A binder for the biliverdin-producing heme oxygenase of Hyphomicrobiales faces a chemically mixed site. The largely helical surface sets methionines and aromatic rings among acidic and basic side chains, so a partner must cover nonpolar groups while accommodating the charges beside them.

Target sequence: MTIITDAEPQTRAKRLRAATNALHERVDHAVMAAKPFATKESYVRFLRFQYRLHRHVEPLYADPSMQILLPDLSSRSRLAALEQDFADLGLSLPEAAFGPELPKAEALGWLYVVEGSNMGAAFLAKDAARIGFSDTFGARHLAGHAEGRGLHWRRFTTALDTVDLTEEEDKRAQAAAALAFEHVYRLVEQELR

Starting design, a 90-residue minibinder: GEEKIARDMREVLRLAKKMQKHVAKIIDNSKNLKELKKEMRKVMKRFGIDKADAKVLMEFVVVAKDTGDYDDAFYFIGLFFKHKKSYVNL

In silico complex, binder last:
């Protein structure tokens, strides 16, 4: 039985948010400061950033043990949509390695970070539309979901909150989410500069 | 420079907090989904939220009403104001 004190947020998703809010703000600021939707060229850099990130995390989406814990997980991968976005624009895929397989707790922390980006995608999809890209050409990876972005996120956090973790595993998930935001920040600096 | 960025961030936080307070009050006071949607449309229009963003926010507001957990709705409001300011912060 996991003991949660009055001083800690009551759900895993809330604890992950509390542990990483400052890092998330830093990433959001860096992305928007790069003005990724100012030109086609800046958008191509944004696509390279997104592709490298989603290539890195794809093993987590493909992991059968994680798919058991998060039943719709395989359908959440955006890597195929990104590959089609590059094809739409007539671009070759950049070189990008898969990241490592991770233990359950660390994988949940990384998936929290990547899945949480879908809320921001609502605004980025509109930005992409202003420069001529859509959920059927060039910005497929920013598309919404038939069930709506809100319910789609809620289904993820409900499943995340339900996974049995020890207190130590919960702390590892928080540390992993922080590392995931640091990784995203490095990709932003590498690709959007 | 940095002073303009700090001023813009303070404005973003102020507007987000103001809207979050209105939304929380509506969620707390609305008796049913019809009333919730009606009051939310007024607030979203007041704060200049377009139809596409309004749809997404409404999804989170309904969840907040059902569960008592406002975090996702509040987070989305924050994102809206941050995104609205992003093209002038540099």
């Amino acid at each position: 039985m996991t003991i949660i004190t009055d001083a800690e947020p009551q759900t895993r998703a809330k604890r992950l948010r509390a542990a990483t809010n400052a890092l998330h703000e830093r990433v959001d600021h860096a992305v928007m400061a790069a003005k990724p939707f100012a030109t086609k060229e800046s958008y191509v850099r944004f696509l390279r950033f997104q592709y490298r990130l989603h290539r890195h995390v794809e093993p987590l989406y493909a992991d059968p043990s994680m798919q058991i814990l998060l039943p719709d997980l395989s359908s959440r991968s955006r890597l195929a949509a990104l590959e089609q976005d590059f094809a739409d624009l007539g671009l070759s895929l950049p070189e990008a390695a898969f990241g490592p397989e991770l233990p359950k707790a660390e994988a949940l922390g990384w998936l929290y970070v990547v899945e949480g980006s879908n809320m921001g995608a609502a605004f980025l999809a509109k930005d992409a539309a202003r420069i001529g890209f859509s959920d059927t050409f060039g910005a497929r990876h920013l598309a919404g979901h038939a069930e709506g972005r809100g319910l789609h996120w809620r289904r993820f956090t409900t499943a995340l909150d339900t996974v049995d973790l020890t207190e130590e595993e919960d702390k590892r998930a928080q540390a992993a989410a922080a590392l995931a935001f640091e990784h995203v920040y490095r990709l932003v600096e590498q690709e959007l500069r | 420079g940095e002073e303009k960025i700090a001023r813009d961030m303070r404005e973003v936080l102020r507007l987000a907090k103001k809207m979050q307070k209105h939304v929380a009050k509506i969620i707390d006071n609305s008796k049913n989904l019809k009333e919730l949607k009606k009051e939310m449309r007024k607030v979203m229009k007041r704060f200049g939220i377009d139809k596409a963003d309004a749809k997404v926010l409404m999804e989170f507001v309904v969840v907040a009403k059902d569960t008592g957990d406002y975090d996702d709705a509040f987070y989305f409001i924050g994102l809206f104001f941050k995104h609205k300011k992003s093209y002038v912060n540099l």

All structures and outcomes here are computed predictions assessed at the interface, not measurements. Each candidate introduces mutations into the incumbent, the best binder so far.

## Candidate 1: E59D

Binder Glu59, in helix 3, hydrogen-bonds to the backbone of target Gly150. With E59D, the candidate is predicted to bind about as tightly as the starting design, which remains the incumbent. Asp59 rests against target Gly150 and Leu151, perhaps compensating for the lost bond.

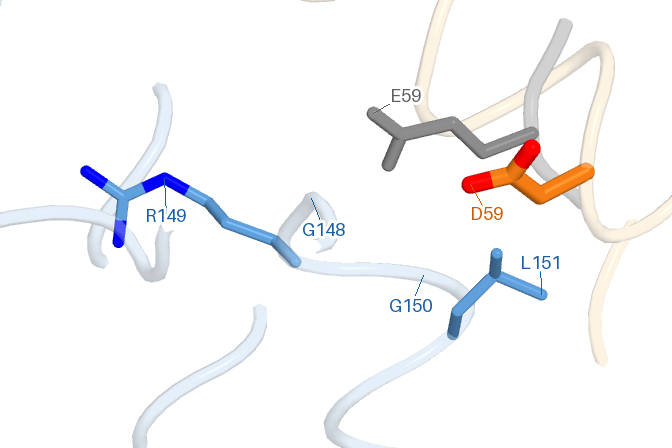
E59D beside target residues Gly148 to Leu151, with the old side chain gray, the new one orange and the target blue. In every panel, a dashed line is a polar contact in that particular model; a bond that most other predictions lack is treated as absent in the text.

## Candidate 2: G78Y

Binder Gly78, in helix 4, has no persistent contact with the target. Under G78Y, the modelled interface becomes stronger, and the mutation is kept. Tyr78 lies against target Glu25 and hydrogen-bonds to it, so the gain probably comes from reaching a partner that glycine cannot.

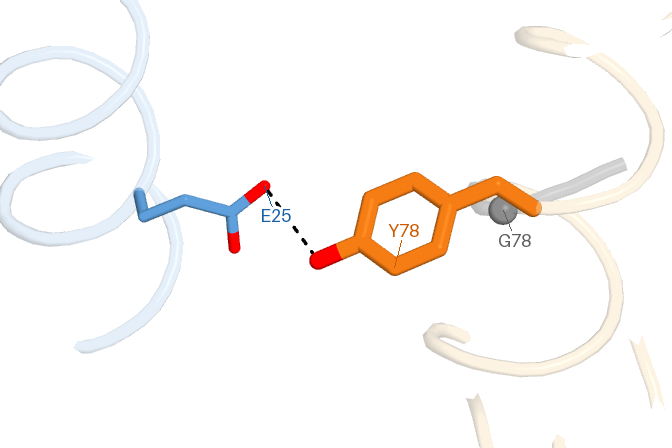
G78Y with target Glu25.

## Candidate 3: I5L+E59K+F60I

Binder Ile5 grazes target His29, Glu59 meets target Gly148 and bonds to the Arg149 and Gly150 backbone, and Phe60 covers target Met119, Gly150 and Trp153. The predicted consequence of I5L+E59K+F60I is that binding worsens greatly, and the set is discarded. Leu5 still grazes the target, but Lys59 disengages and Ile60 only brushes Met119 and Gly150. Either loss in helix 3 could be responsible.

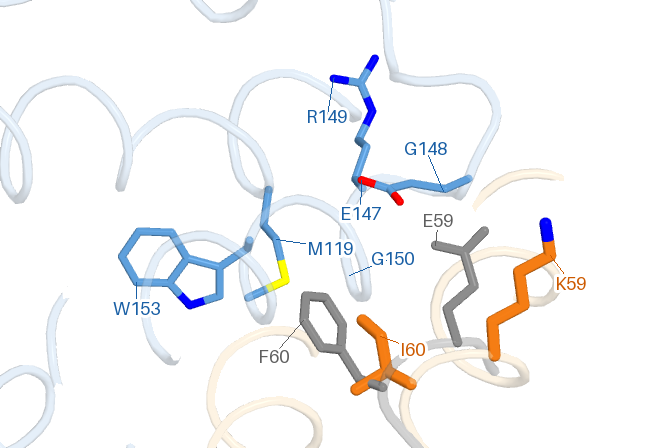
F60I and E59K with target Met119, Gly150 and Trp153.

## Candidate 4: E59R

E59R alone replaces the binder glutamate that holds the backbone of target Arg149 and Gly150. The result is predicted to be a far looser binder than the incumbent and is rejected. Arg59 merely skims target Glu147 and Leu151, and the binder shifts, bringing its Leu13 and Tyr78 against target Met1. Since aspartate is tolerated, the likely difficulty is a long, positive side chain near target Arg149.

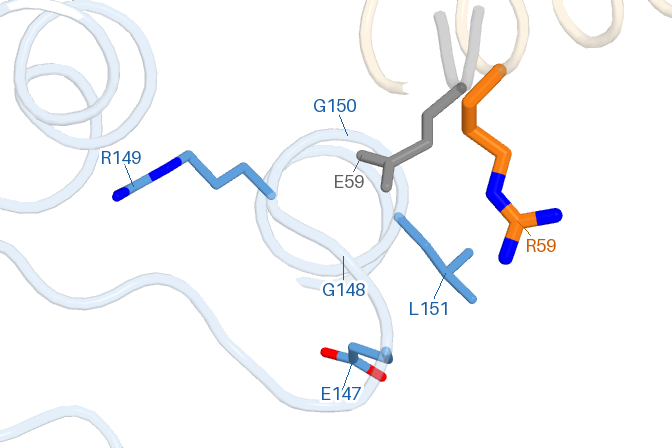
E59R beside target residues Glu147 to Leu151.

## Candidate 5: H22K+K38R+L79M

Binder His22 and Lys38 make no lasting target contact, whereas Leu79 sits on target Met119 and Phe123. Under H22K+K38R+L79M, the computed interface becomes neither clearly stronger nor weaker, and the incumbent stands. Met79 keeps the same partners, suggesting a conservative nonpolar exchange, although binder Tyr87 leaves target Asp127.

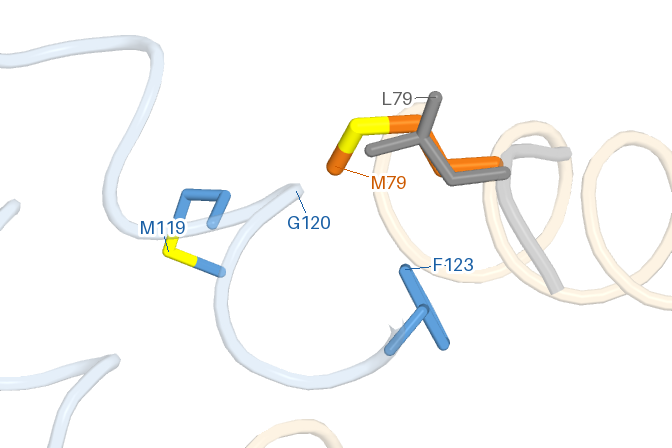
L79M with target Met119, Gly120 and Phe123.

## Candidate 6: F80I

Binder Phe80, in helix 4, leans on target Phe123. For F80I, the prediction is that binding improves, and this candidate becomes the incumbent. Ile80 retains the contact, while binder Asp72 gains a salt bridge to target Arg154. The smaller side chain may let the helix settle better, though the local contacts do not explain the gain.

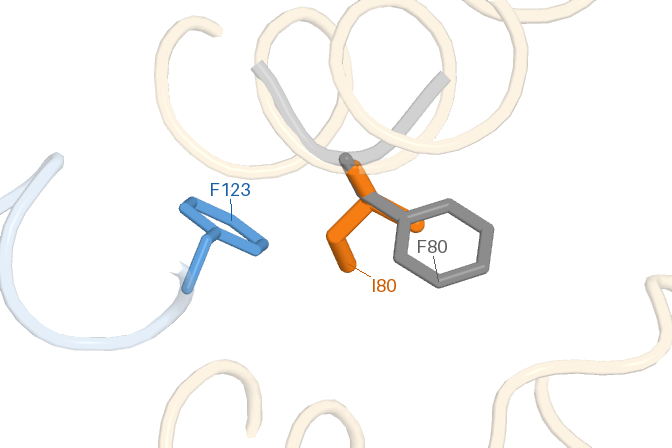
F80I with target Phe123.

## Candidate 7: D53R

Binder Asp53, in helix 3, touches target Phe123 and forms a salt bridge with target Lys126. D53R yields a predicted looser binder and is dropped. Arg53 still meets Phe123 but places positive charge near target Lys126 and Arg130, making repulsion the likely cause. Binder Ala52 also loses its packing against Lys126, and binder Tyr87 its hydrogen bond to Arg130.

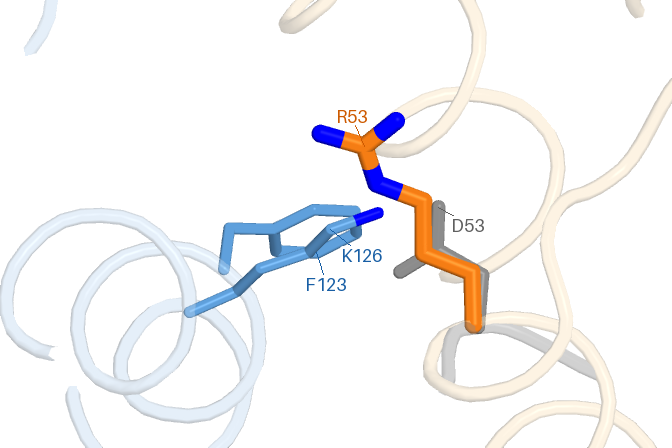
D53R with target Phe123 and Lys126.

## Candidate 8: F60H+S86E+Y87R

Binder Phe60 spans target Met119, Arg149, Gly150 and Trp153; in the binder's tail, Ser86 brushes target Met32 and Tyr87 hydrogen-bonds to target Arg130. Under F60H+S86E+Y87R, the modelled interface weakens, so the incumbent stays. His60 retains only Gly150, Glu86 lies against Met32, and Arg87 pairs with target Asp127 but approaches target Lys126 and Arg130. Reduced nonpolar packing and charge repulsion are both plausible causes.

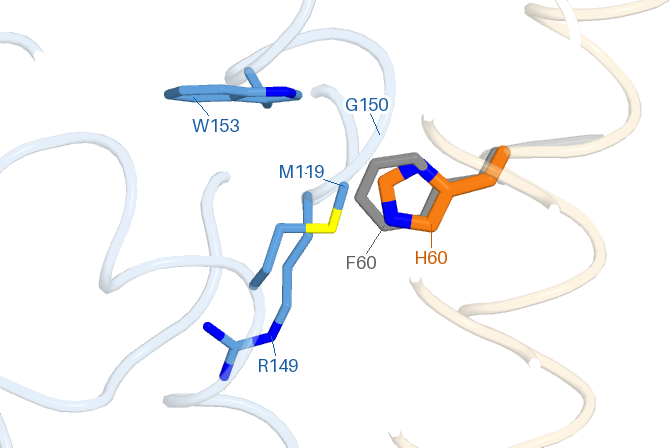
F60H with target Met119, Arg149, Gly150 and Trp153.

## Candidate 9: D53E+E59D+V63D

Binder Asp53 pairs with target Lys126, Glu59 bonds to the target Arg149 backbone, and Val63 contacts target Gly150, Leu151 and Arg154. With D53E+E59D+V63D, predicted binding worsens, and none is retained. Glu53 preserves its salt bridge, Asp59 meets Gly150 and Leu151, and Asp63 pairs with Arg154, which loses its bridge to binder Asp69. The new ion pair may simply displace another while sacrificing valine's packing, but V63D is not tested alone.

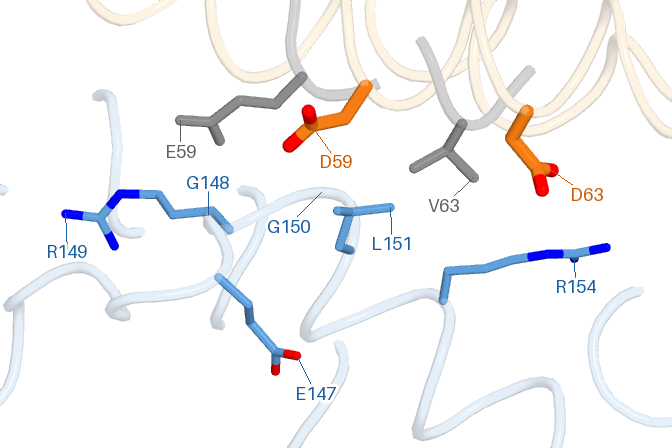
E59D and V63D with target Arg149, Gly150, Leu151 and Arg154.

## Candidate 10: H83W

Binder His83, in helix 4, touches target Phe123 and hydrogen-bonds to target Asp127. The H83W candidate is expected to bind about as tightly as the incumbent and is not adopted. Trp83 spreads across target Met32, Phe123 and Leu124, apparently trading the hydrogen bond evenly for nonpolar contact.

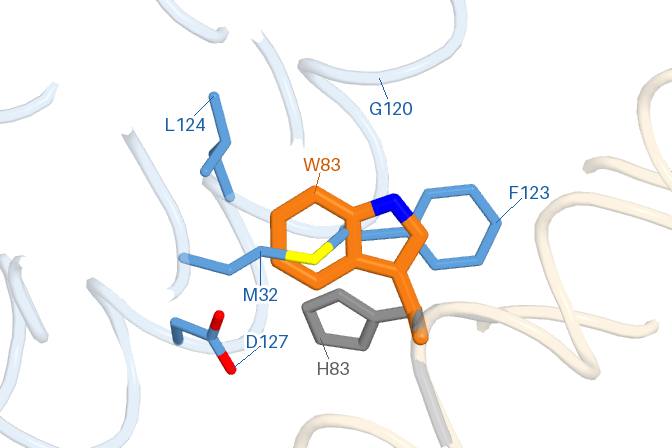
H83W with target Met32, Phe123, Leu124 and Asp127.

## Candidate 11: L13Y

Binder Leu13, in helix 1, rests on target Met1. Under L13Y, the computed interface keeps roughly its strength, leaving the incumbent in place. Tyr13 meets target Ile3 instead, which suggests that these contacts at the chain's end are interchangeable.

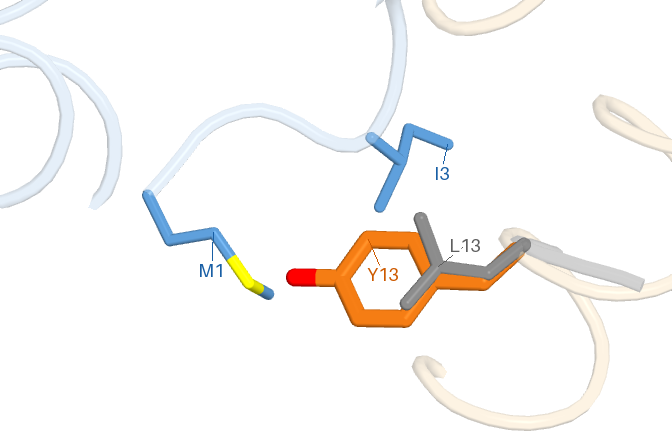
L13Y with target Met1 and Ile3.

## Candidate 12: E59Q+Y75Q+L79M

Binder Glu59 engages target Gly148 and Arg149, Tyr75 lies against target Arg17 and Met119, and Leu79 against target Met119 and Phe123. For E59Q+Y75Q+L79M, predicted binding holds, and the incumbent is unchanged. Gln59 bonds to the backbone of target Glu147, Gly150 and Leu151, Gln75 only grazes Arg17, and Met79 keeps leucine's partners. Gains at the target loop may offset the lost ring.

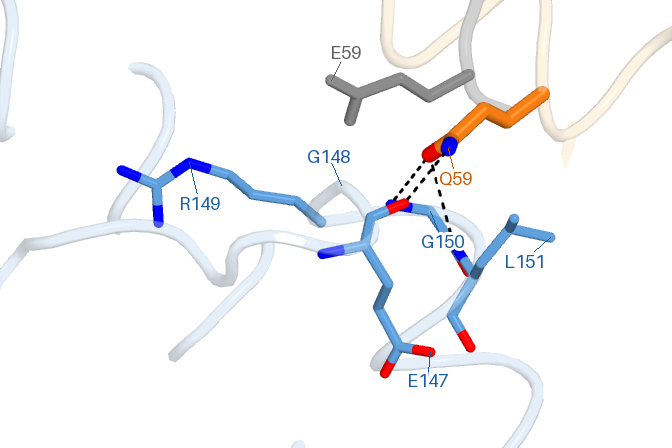
E59Q beside target residues Glu147 to Leu151.

## Candidate 13: D53V+D71Y+F74L

Binder Asp53 and Asp71 form salt bridges with target Lys126 and Lys14 respectively, while Phe74 skims target Ile3. D53V+D71Y+F74L gives a binder modelled as about as tight as the incumbent and is not carried forward. Both bridges vanish; Val53 touches target Phe123, Tyr71 lies along target Ile4, Lys14 and Arg17, and Leu74 remains peripheral. Those bridges appear dispensable here, possibly because new packing compensates.

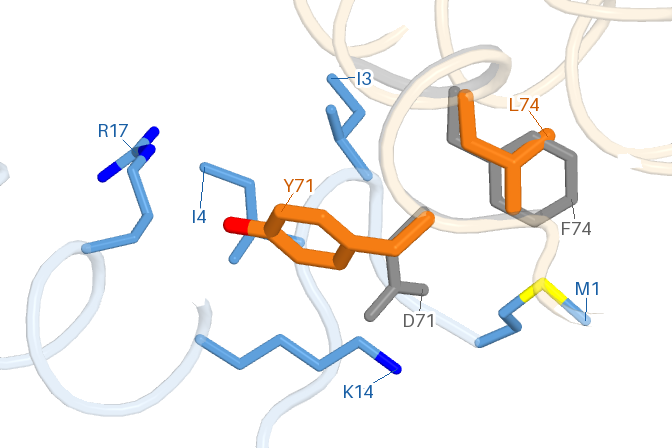
D71Y and F74L with target Ile3, Ile4, Lys14 and Arg17.

## Candidate 14: T67W+L79M+L90F

Binder Thr67 brushes target Arg154, Leu79 sits on target Met119 and Phe123, and the terminal Leu90 contacts target Lys35. Under T67W+L79M+L90F, the predicted interface strengthens, and all three mutations are kept. Trp67 covers target Leu151 and Arg154, and Met79 preserves the existing contacts. Phe90 nestles among target Val27, Phe46, Phe49, Gln50 and Val184, its backbone hydrogen-bonding to target Asp28, while binder Tyr87 and Val88 reach target Met32 and Val31. Anchoring the tail in this mostly nonpolar pocket is a plausible explanation, although neither new ring is tested separately.

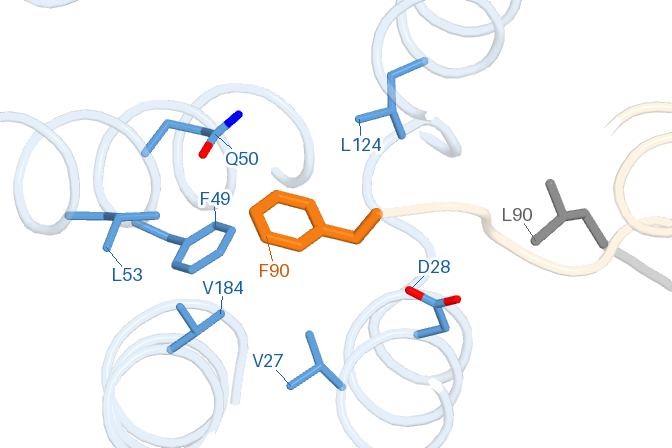
L90F with target Val27, Asp28, Phe49, Gln50 and Val184, the old binder superimposed on the new pose.

## Candidate 15: L13N

Binder Leu13 now touches target Ile3. With L13N, computed binding holds, and leucine is retained. Asn13 has no stable target contact, again implying that this position contributes little.

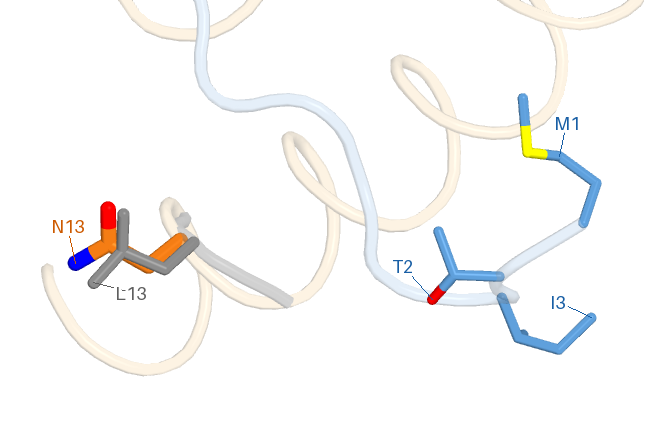
L13N with target Met1, Thr2 and Ile3.

## What the predictions favor

The best design is candidate 14, which carries T67W+G78Y+L79M+F80I+L90F and is predicted to bind far better than the start.

Final sequence: GEEKIARDMREVLRLAKKMQKHVAKIIDNSKNLKELKKEMRKVMKRFGIDKADAKVLMEFVVVAKDWGDYDDAFYFIYMIFKHKKSYVNF

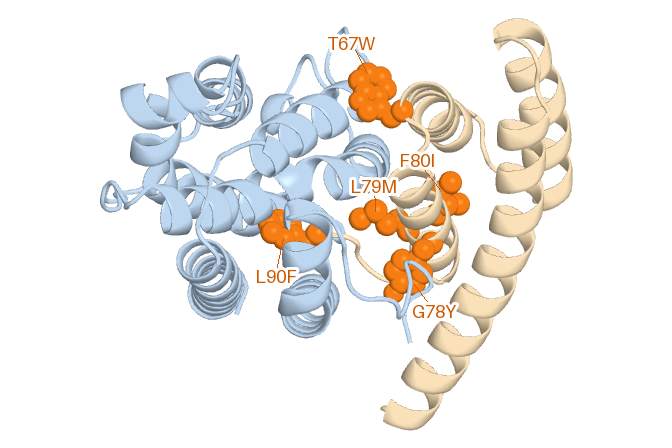
The final complex, with the target pale blue, the binder pale orange and side chains that differ from the start as orange spheres.

The predictions favor a nonpolar center, with binder Phe60, Tyr75, Phe76, Met79 and Ile80 covering the patch around target Met119 and Phe123. Isoleucine is preferred to phenylalanine at 80, whereas leucine and methionine seem equivalent at 79. At the margins, the models favor a hydrogen-bonding tyrosine at 78 facing target Glu25 and, on joint evidence only, aromatic residues at 67 and 90.

Acidic binder residues at 50, 53, 69, 71 and 72 complement the target's lysines and arginines, although not every salt bridge is needed. Binder position 59 suits an acid, or apparently glutamine, against the target loop; 83 accepts histidine or tryptophan, and 13 is permissive. The clearest feature to avoid is positive charge at binder positions 53 and 59. Combined mutations also argue, less firmly, against replacing binder Phe60 with a smaller residue or Val63 with an acid.